Target, a DUF2787 domain-containing protein from Aeromonadaceae: MSNRDIALNWQGLSLPVSRQLAVCLTDLLNGHHPAWPQARAVTMNFRDPDYGPESGGFHPVEIRLQRQGNLWSLVYITDFSYVGMGDYAELAKEVDFDFSSQEGLVAYAHVVPLSELGEFYELWEGNFLTYLSLGVYAITVATG

Starting nanobody (VHH), numbered sequentially along the chain: EVQLVESGGGLVQAGGSLRLSCVASGIIVSKSAMAWYRQPPGNERDWVATIAGSFTGYADSVKGRFTVSRDNAKNTLYLQMNSLEPEDTATYYCWDMFSDIWGQGTLVTVSS

Folding the sequences together gives this model.
Amino acid sequence: MSNRDIALNWQGLSLPVSRQLAVCLTDLLNGHHPAWPQARAVTMNFRDPDYGPESGGFHPVEIRLQRQGNLWSLVYITDFSYVGMGDYAELAKEVDFDFSSQEGLVAYAHVVPLSELGEFYELWEGNFLTYLSLGVYAITVATG
Amino acid sequence: EVQLVESGGGLVQAGGSLRLSCVASGIIVSKSAMAWYRQPPGNERDWVATIAGSFTGYADSVKGRFTVSRDNAKNTLYLQMNSLEPEDTATYYCWDMFSDIWGQGTLVTVSS
Repeated sequence: MSNRDIALNWQGLSLPVSRQLAVCLTDLLNGHHPAWPQARAVTMNFRDPDYGPESGGFHPVEIRLQRQGNLWSLVYITDFSYVGMGDYAELAKEVDFDFSSQEGLVAYAHVVPLSELGEFYELWEGNFLTYLSLGVYAITVATG
Repeated sequence: EVQLVESGGGLVQAGGSLRLSCVASGIIVSKSAMAWYRQPPGNERDWVATIAGSFTGYADSVKGRFTVSRDNAKNTLYLQMNSLEPEDTATYYCWDMFSDIWGQGTLVTVSS
């Protein structure tokens, strides 16, 4: 049981967000929590510094949270991969779980309702948490 | 090491059917997100179908004609292609999203 200064709002989520992810996000917020009441959003970036279009590596992840009163809510969880060829390779969304629109994107397929992606989300989250535990990411937390 | 090996391609007449297989090693197909892509001659690689957990998705051009599935006991991904058209002529690739590994491809030629 965790009595933290910051709490995440888990009610009404269309995806089975795990307790392990919730603890990780709460710990990151506590470590980077703004000291004053005006921060309304946080964007967390998880980046493998060695990831590139030729070298491969762990795909970048971005998680955005927004403050609603005393609670923080998930806005989106997105991962990215390089698309395109040679010098024109650029990062694009590979996976997108958008809680604000209730839409998701998987492997460049068309956009679907988020509620259809529950089982895939569990697979994706499991891989993400494994990579996080292995220390593969440089993590940055930004307000705004 | 992840390896994906496609098979089942060949020459087929328009209106015919073909079943492609992608045998995986180094991953567990049921615990991954996988897709079929195709590359028509002289063109870019196009997304065909995705299977991820219970989710399946299809490109509009193949919806209703193609079915993606898997056999967990054989660790194999399938693409059942029905009502084939000459525009389906392409090299078909399977792809594993988590490892970002592609197979070598299998050629499908649909004659009119």

All structures and effects on binding described here were computed, not observed in experiments.

## Trial 1: G53R/M97S

With G53R/M97S, the nanobody was expected to be a much weaker binder than the starting design. In CDR3, Met97 had rested against the target's Glu94, Val95, Ala107 and Phe120, while Gly53 in CDR2 only grazed Glu119, Phe120 and Leu123. The variant could not be placed reliably on the target. Serine may have left a hydrophobic space unfilled, or arginine may have crowded the helical surface.

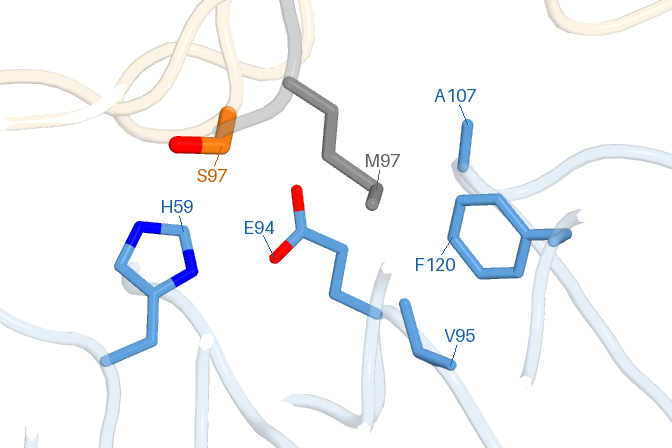
M97S beside the target's Glu94, Val95, Ala107 and Phe120, with the old side chain gray, the new one orange and target residues blue. Each close-up shows one of several predicted models, with close polar atoms joined by dashes; the text goes by what most predictions agree on, which may be fewer bonds.

## Trial 2: M97Q/D100S

M97Q/D100S came out far behind the starting design in the prediction, and its binding mode was uncertain. Glutamine has about the reach of methionine, but its polar amide may have been a poor match for the target's Val95 and Phe120. The other replaced CDR3 residue, Asp100, had made only marginal contact with the target's His59.

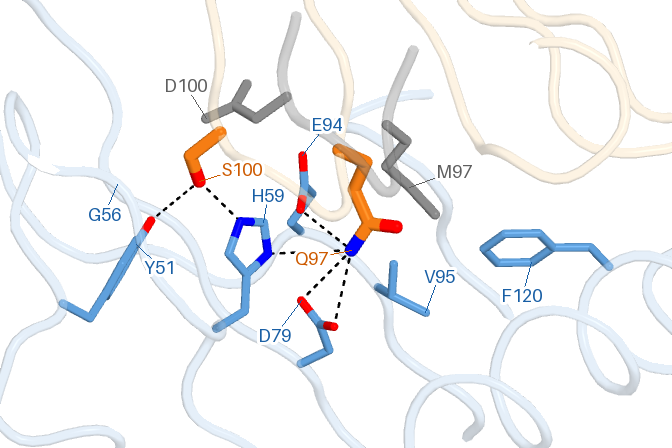
M97Q/D100S near the target's His59, Glu94, Val95 and Phe120.

## Trial 3: I28T/D100G

For I28T/D100G, predicted binding was much weaker. Position 28 in CDR1 had no lasting contact with the target as either residue, and Gly100 brushed the target's His59 just as Asp100 had. The contacts did not explain the drop.

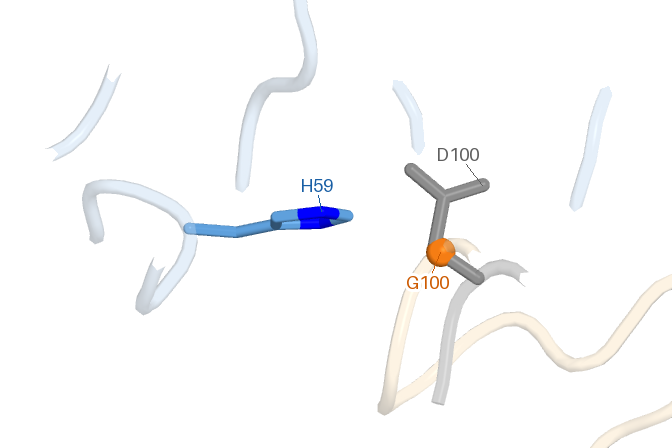
D100G next to the target's His59.

## Trial 4: S32N/F98Y

The predicted effect of S32N/F98Y was strongly negative, with no dependable docked structure. Phe98 in CDR3 had lain against the target's helical residues Phe120, Leu123, Trp124 and Asn127, and Ser32 in CDR1 had skimmed Leu123. Both substitutions added polar bulk near a largely hydrophobic surface, which may have been hard to accommodate.

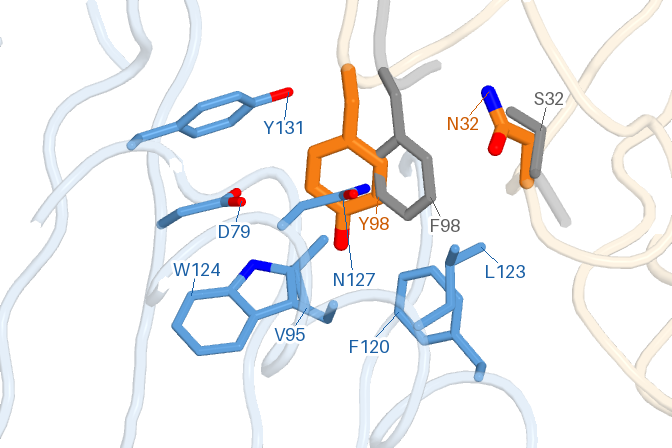
S32N/F98Y with the target's Phe120, Leu123, Trp124 and Asn127.

## Trial 5: T50F/D100S

T50F/D100S was computed to be favorable and replaced the starting design as the current lead. In CDR2, Thr50 had scarcely reached the target's Val106 and Ala107, whereas Phe50 settled against Val106 and Phe120. Ser100 formed a hydrogen bond with the target's His59. The nanobody's framework residue Trp47 moved from Ala109 to Ala107 and His110, its Met97 gained contact with Asp79, and its Trp95 lost Ala107. The larger ring plausibly covered hydrophobic surface that threonine could not, although its contribution was not separated from that of Ser100.

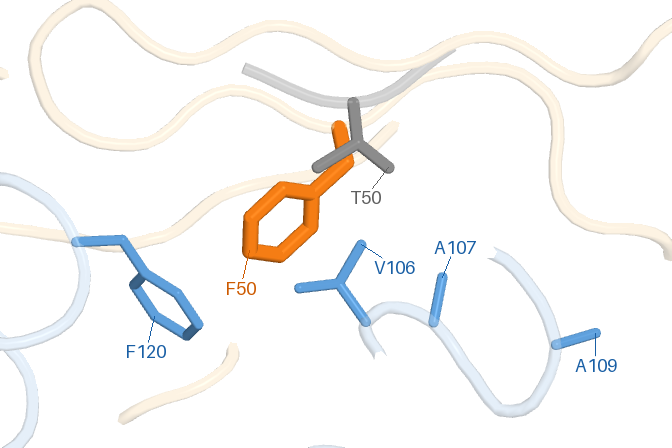
T50F beside the target's Val106, Ala107 and Phe120.

## Trial 6: K31H/Y58R

K31H/Y58R came out behind the current lead in the prediction. Before and after, CDR1 position 31 only grazed the target's Leu123, and CDR2 position 58 only grazed His110. The nanobody's Met97 lost its contact with Asp79, but nothing at the substituted positions accounted for the result.

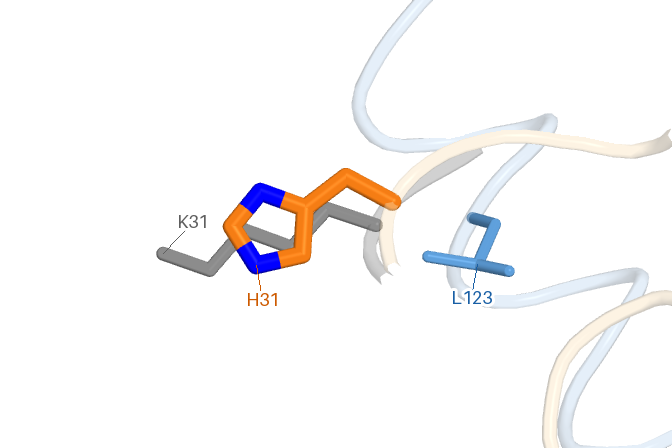
K31H near the target's Leu123.

## Trial 7: S54T/F98L

The S54T/F98L variant was expected to be a much weaker binder, and its position on the target was unresolved. In the current lead, Ser54 of CDR2 hydrogen-bonded to the target's Glu119 through both backbone and side chain. Phe98 covered Phe120, Leu123, Trp124 and Asn127, and its backbone hydrogen-bonded to Tyr131. Threonine's extra methyl could have disturbed the bonding geometry, or leucine could have fitted poorly where the flat ring had been.

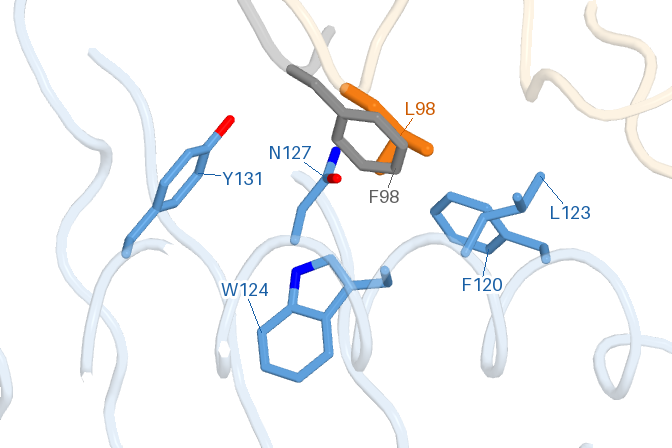
F98L among the target's Phe120, Leu123, Trp124, Asn127 and Tyr131.

## Trial 8: W95K/M97I

Predicted binding was weaker with W95K/M97I. At the base of CDR3, Trp95 had been in slight contact with the target's Glu94, and Lys95 made a salt bridge to it and a hydrogen bond to Tyr108. Ile97, however, kept only Glu94 from among methionine's partners, giving up Asp79, Val95 and Phe120. The bond from the nanobody's Phe98 to Tyr131 also disappeared. The new polar contacts apparently did not make up for what was lost around the shorter, branched isoleucine.

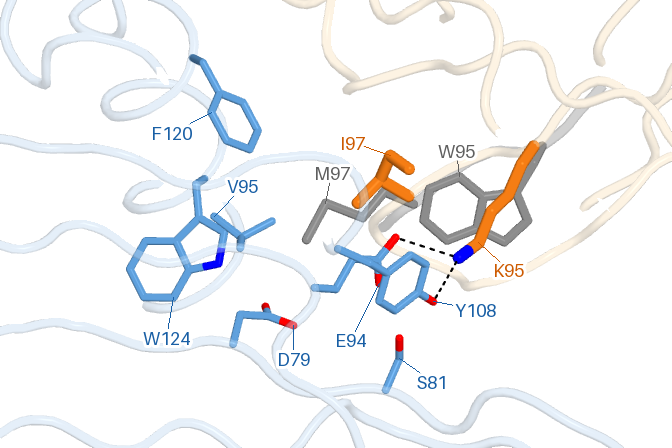
W95K/M97I with the target's Asp79, Glu94, Val95, Tyr108 and Phe120.

## Trial 9: W95N/F98S

The predicted effect of W95N/F98S was roughly neutral, and the current lead was kept. The nanobody shifted on the target, and Asn95 made no persistent contact. Ser98 gave up the ring's hydrophobic partners, instead touching the target's Tyr131 and forming a main-chain hydrogen bond with the backbone of His59.

New hydrogen bonds joined the nanobody's Ser32, Tyr37 and Glu44 to the target's Asn127, Glu94 and Gly84 backbone, respectively. Meanwhile its Phe55 lost Val112, and its Met97 lost Asp79 and Val95. A more polar arrangement seemed to compensate, suggesting that a ring at position 98 was not indispensable.

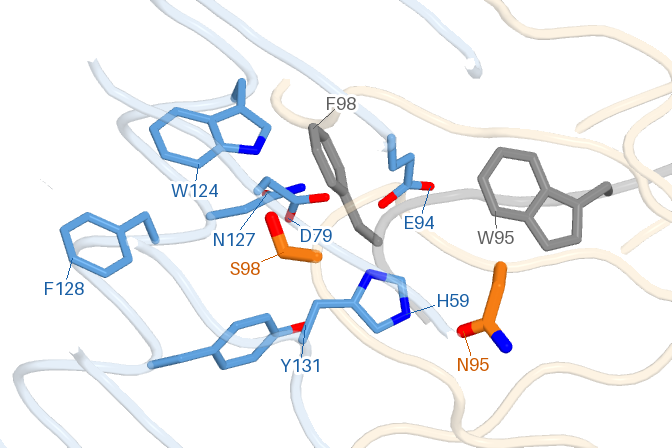
W95N/F98S near the target's His59, Glu94, Asn127 and Tyr131.

## Trial 10: W95R/M97R

W95R/M97R was computed to be highly unfavorable and yielded no trustworthy complex. Positive charges might seem suited to the target's Asp79 and Glu94, but Met97 had also contacted Val95 and Phe120. Partly burying arginine there, close to another arginine at position 95, may have cost more than any charge pairing could return.

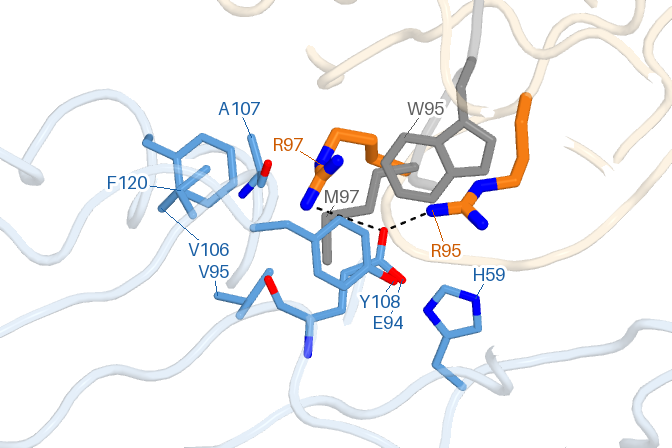
W95R/M97R near the target's Glu94, Val95, Tyr108 and Phe120.

## Trial 11: F50H/F55G

F50H/F55G fell far behind in the prediction, with no well-defined placement. Both CDR2 rings had leaned on the target's Val106, with Phe50 also reaching Phe120 and Phe55 reaching Val112 and Leu117. Histidine is more polar and glycine has no side chain, so together they probably removed much of the cover from this hydrophobic patch.

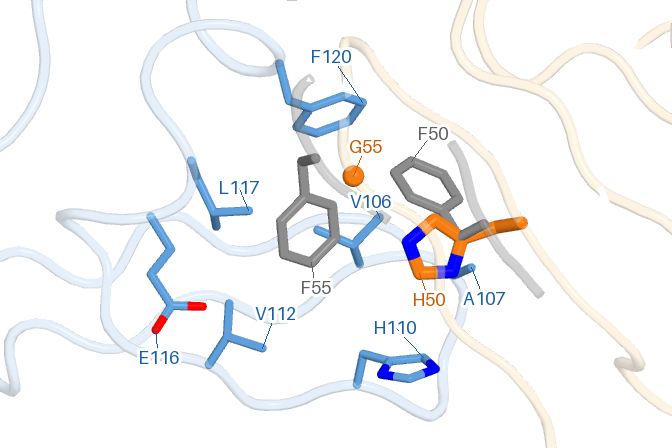
F50H/F55G with the target's Val106, Val112, Leu117 and Phe120.

## Trial 12: G57R/Y58S

With G57R/Y58S, the design was expected to be a weaker binder. The nanobody's Gly57 and Tyr58, both in CDR2, had lightly touched the target's His110. Arg57 formed a salt bridge with Glu116, while Ser58 had no stable contact. Elsewhere, the nanobody's Trp47 lost Ala107 and its Met97 lost Asp79. An added charge pair again seemed insufficient when packing loosened elsewhere.

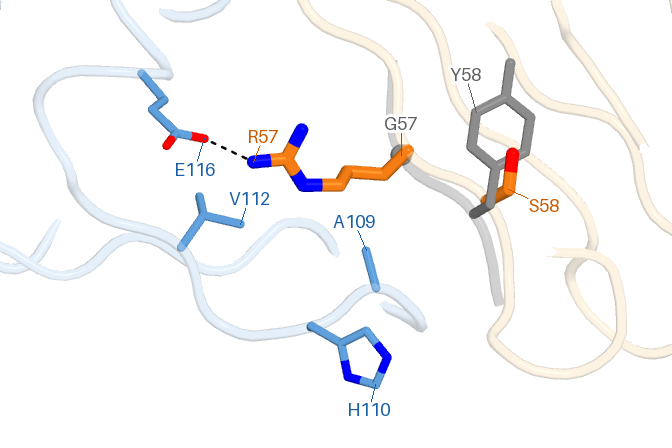
G57R/Y58S near the target's His110 and Glu116.

## Trial 13: M97Y/F98T

M97Y/F98T had a large negative predicted effect, and no reliable binding mode emerged. It replaced both CDR3 side chains that met the target's Phe120. Tyrosine may have brought a hydroxyl into a snug site, and threonine could not have matched the ring's spread over Leu123 and Trp124. Since serine had been tolerated at position 98 in another pairing, lost size alone was an incomplete explanation.

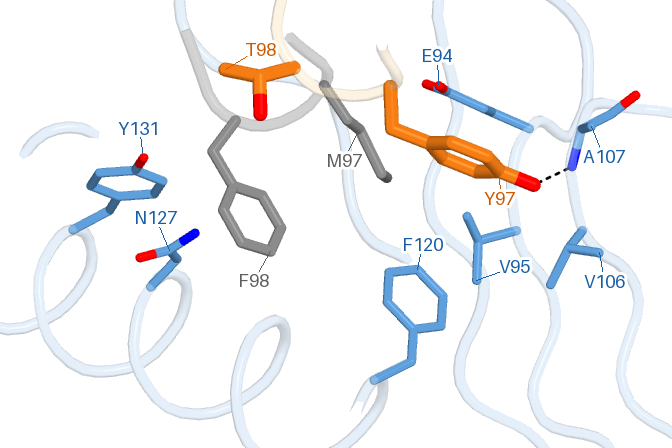
M97Y/F98T with the target's Glu94, Val95, Phe120 and Asn127.

## Trial 14: Y58L/W95L

Predicted binding was far weaker for Y58L/W95L. The leucines kept the same faint contacts as the aromatic residues, position 58 with the target's His110 and position 95 with Glu94. Yet the nanobody's unchanged Met97 came away from Asp79, Val95 and Phe120. One or both rings may have helped to position the interface indirectly.

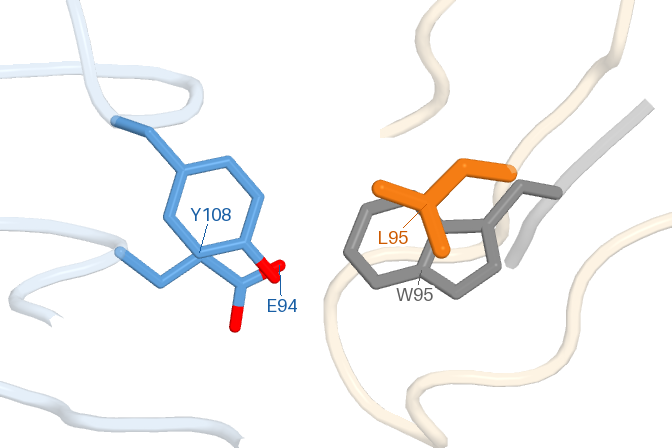
W95L beside the target's Glu94 and Tyr108.

## Trial 15: F50Y/M97L

F50Y/M97L was computed to be very unfavorable, and the complex could not be modelled with confidence. Both substitutions were chemically conservative, but both altered side chains that touched the target's Phe120. The hydroxyl of Tyr50 may have lacked a partner near Val106, or the branched Leu97 may have missed methionine's fit against Asp79, Glu94 and Val95.

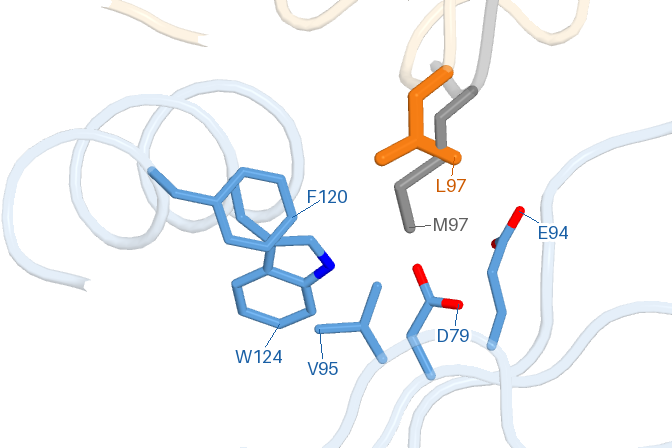
M97L with the target's Asp79, Glu94, Val95 and Phe120.

## Trial 16: M97F/S100D

M97F/S100D came out ahead in the prediction and became the current lead. Phe97 retained methionine's contacts with the target's Asp79, Glu94, Val95 and Phe120, and extended to His59 and Trp124. Restoring Asp100 exchanged the hydrogen bond to His59 for glancing contacts with the target's loop residues Tyr51, Gly56, Gly57 and His59. A broad, nonpolar ring plausibly filled the space between strands and helix more completely, though neither substitution was tested alone.

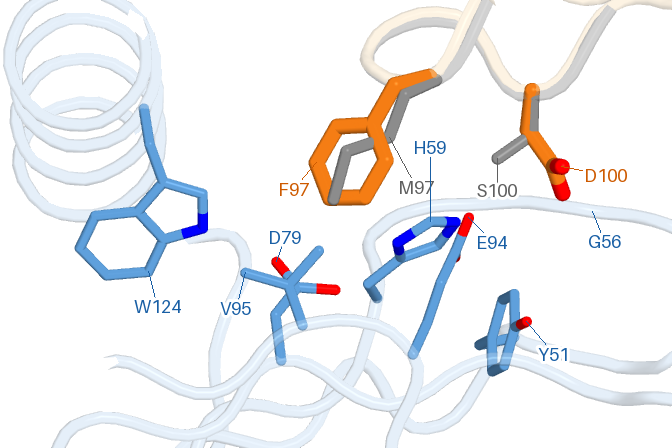
M97F/S100D among the target's Tyr51, His59, Asp79, Glu94, Val95 and Trp124.

## Trial 17: F55N/F97T

The F55N/F97T variant was expected to be a much weaker binder than the current lead, and its docking was uncertain. Phe55 had covered the target's Val106, Val112, Glu116 and Leu117, while Phe97 had spanned the site from His59 to Phe120 and Trp124. Smaller, polar side chains probably left both areas poorly filled.

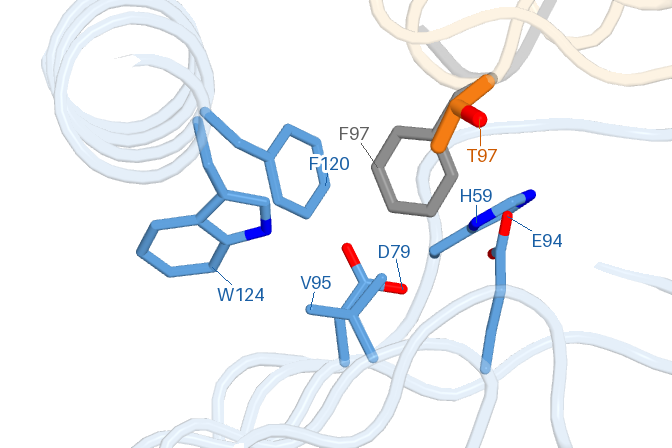
F97T with the target's His59, Asp79, Glu94, Val95, Phe120 and Trp124.

## What the predictions favored

The best design overall came from trial 16: EVQLVESGGGLVQAGGSLRLSCVASGIIVSKSAMAWYRQPPGNERDWVAFIAGSFTGYADSVKGRFTVSRDNAKNTLYLQMNSLEPEDTATYYCWDFFSDIWGQGTLVTVSS

It differed from the start only by T50F/M97F, since position 100 had returned to aspartate. Its predicted binding was much stronger than the starting design's, and its interface was modelled with confidence.

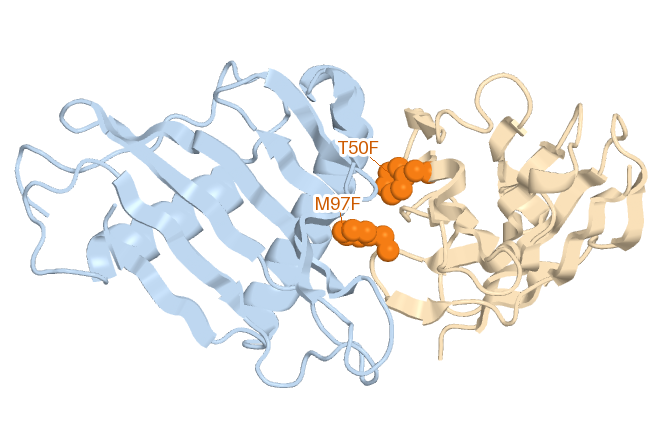
The whole final complex, with the target pale blue, the nanobody pale orange and the side chains changed by T50F/M97F as orange spheres.

The predictions favored broad hydrophobic coverage centered on the target's Phe120, which met the nanobody's Ala33, Phe50, Ala52 and Phe97. Phenylalanine was preferred at position 50, against Val106, and at position 97, reaching from Asp79, Glu94 and Val95 to Trp124. Phe55 covered the patch around Val112 and Leu117, and Phe98 lay on Leu123, Trp124 and Asn127, although serine there was tolerated alongside W95N in a shifted arrangement. Around these rings, the favored design kept a small hydrogen-bonding Ser54 for the target's Glu119, Trp47 against Ala107 and His110, and Trp95 against His59 and Glu94.

The predictions argued against small, polar, charged or branched side chains at position 97, against shrinking Phe55, and against tyrosine at 50, 97 or 98. Replacing Tyr58 always accompanied weaker predicted binding, despite its slight contact. Because substitutions came in pairs, these preferences were inferences rather than isolated effects. Across the run, the models favored well-fitted aromatic packing over new salt bridges to the target's Glu94 or Glu116 that came at the expense of that packing.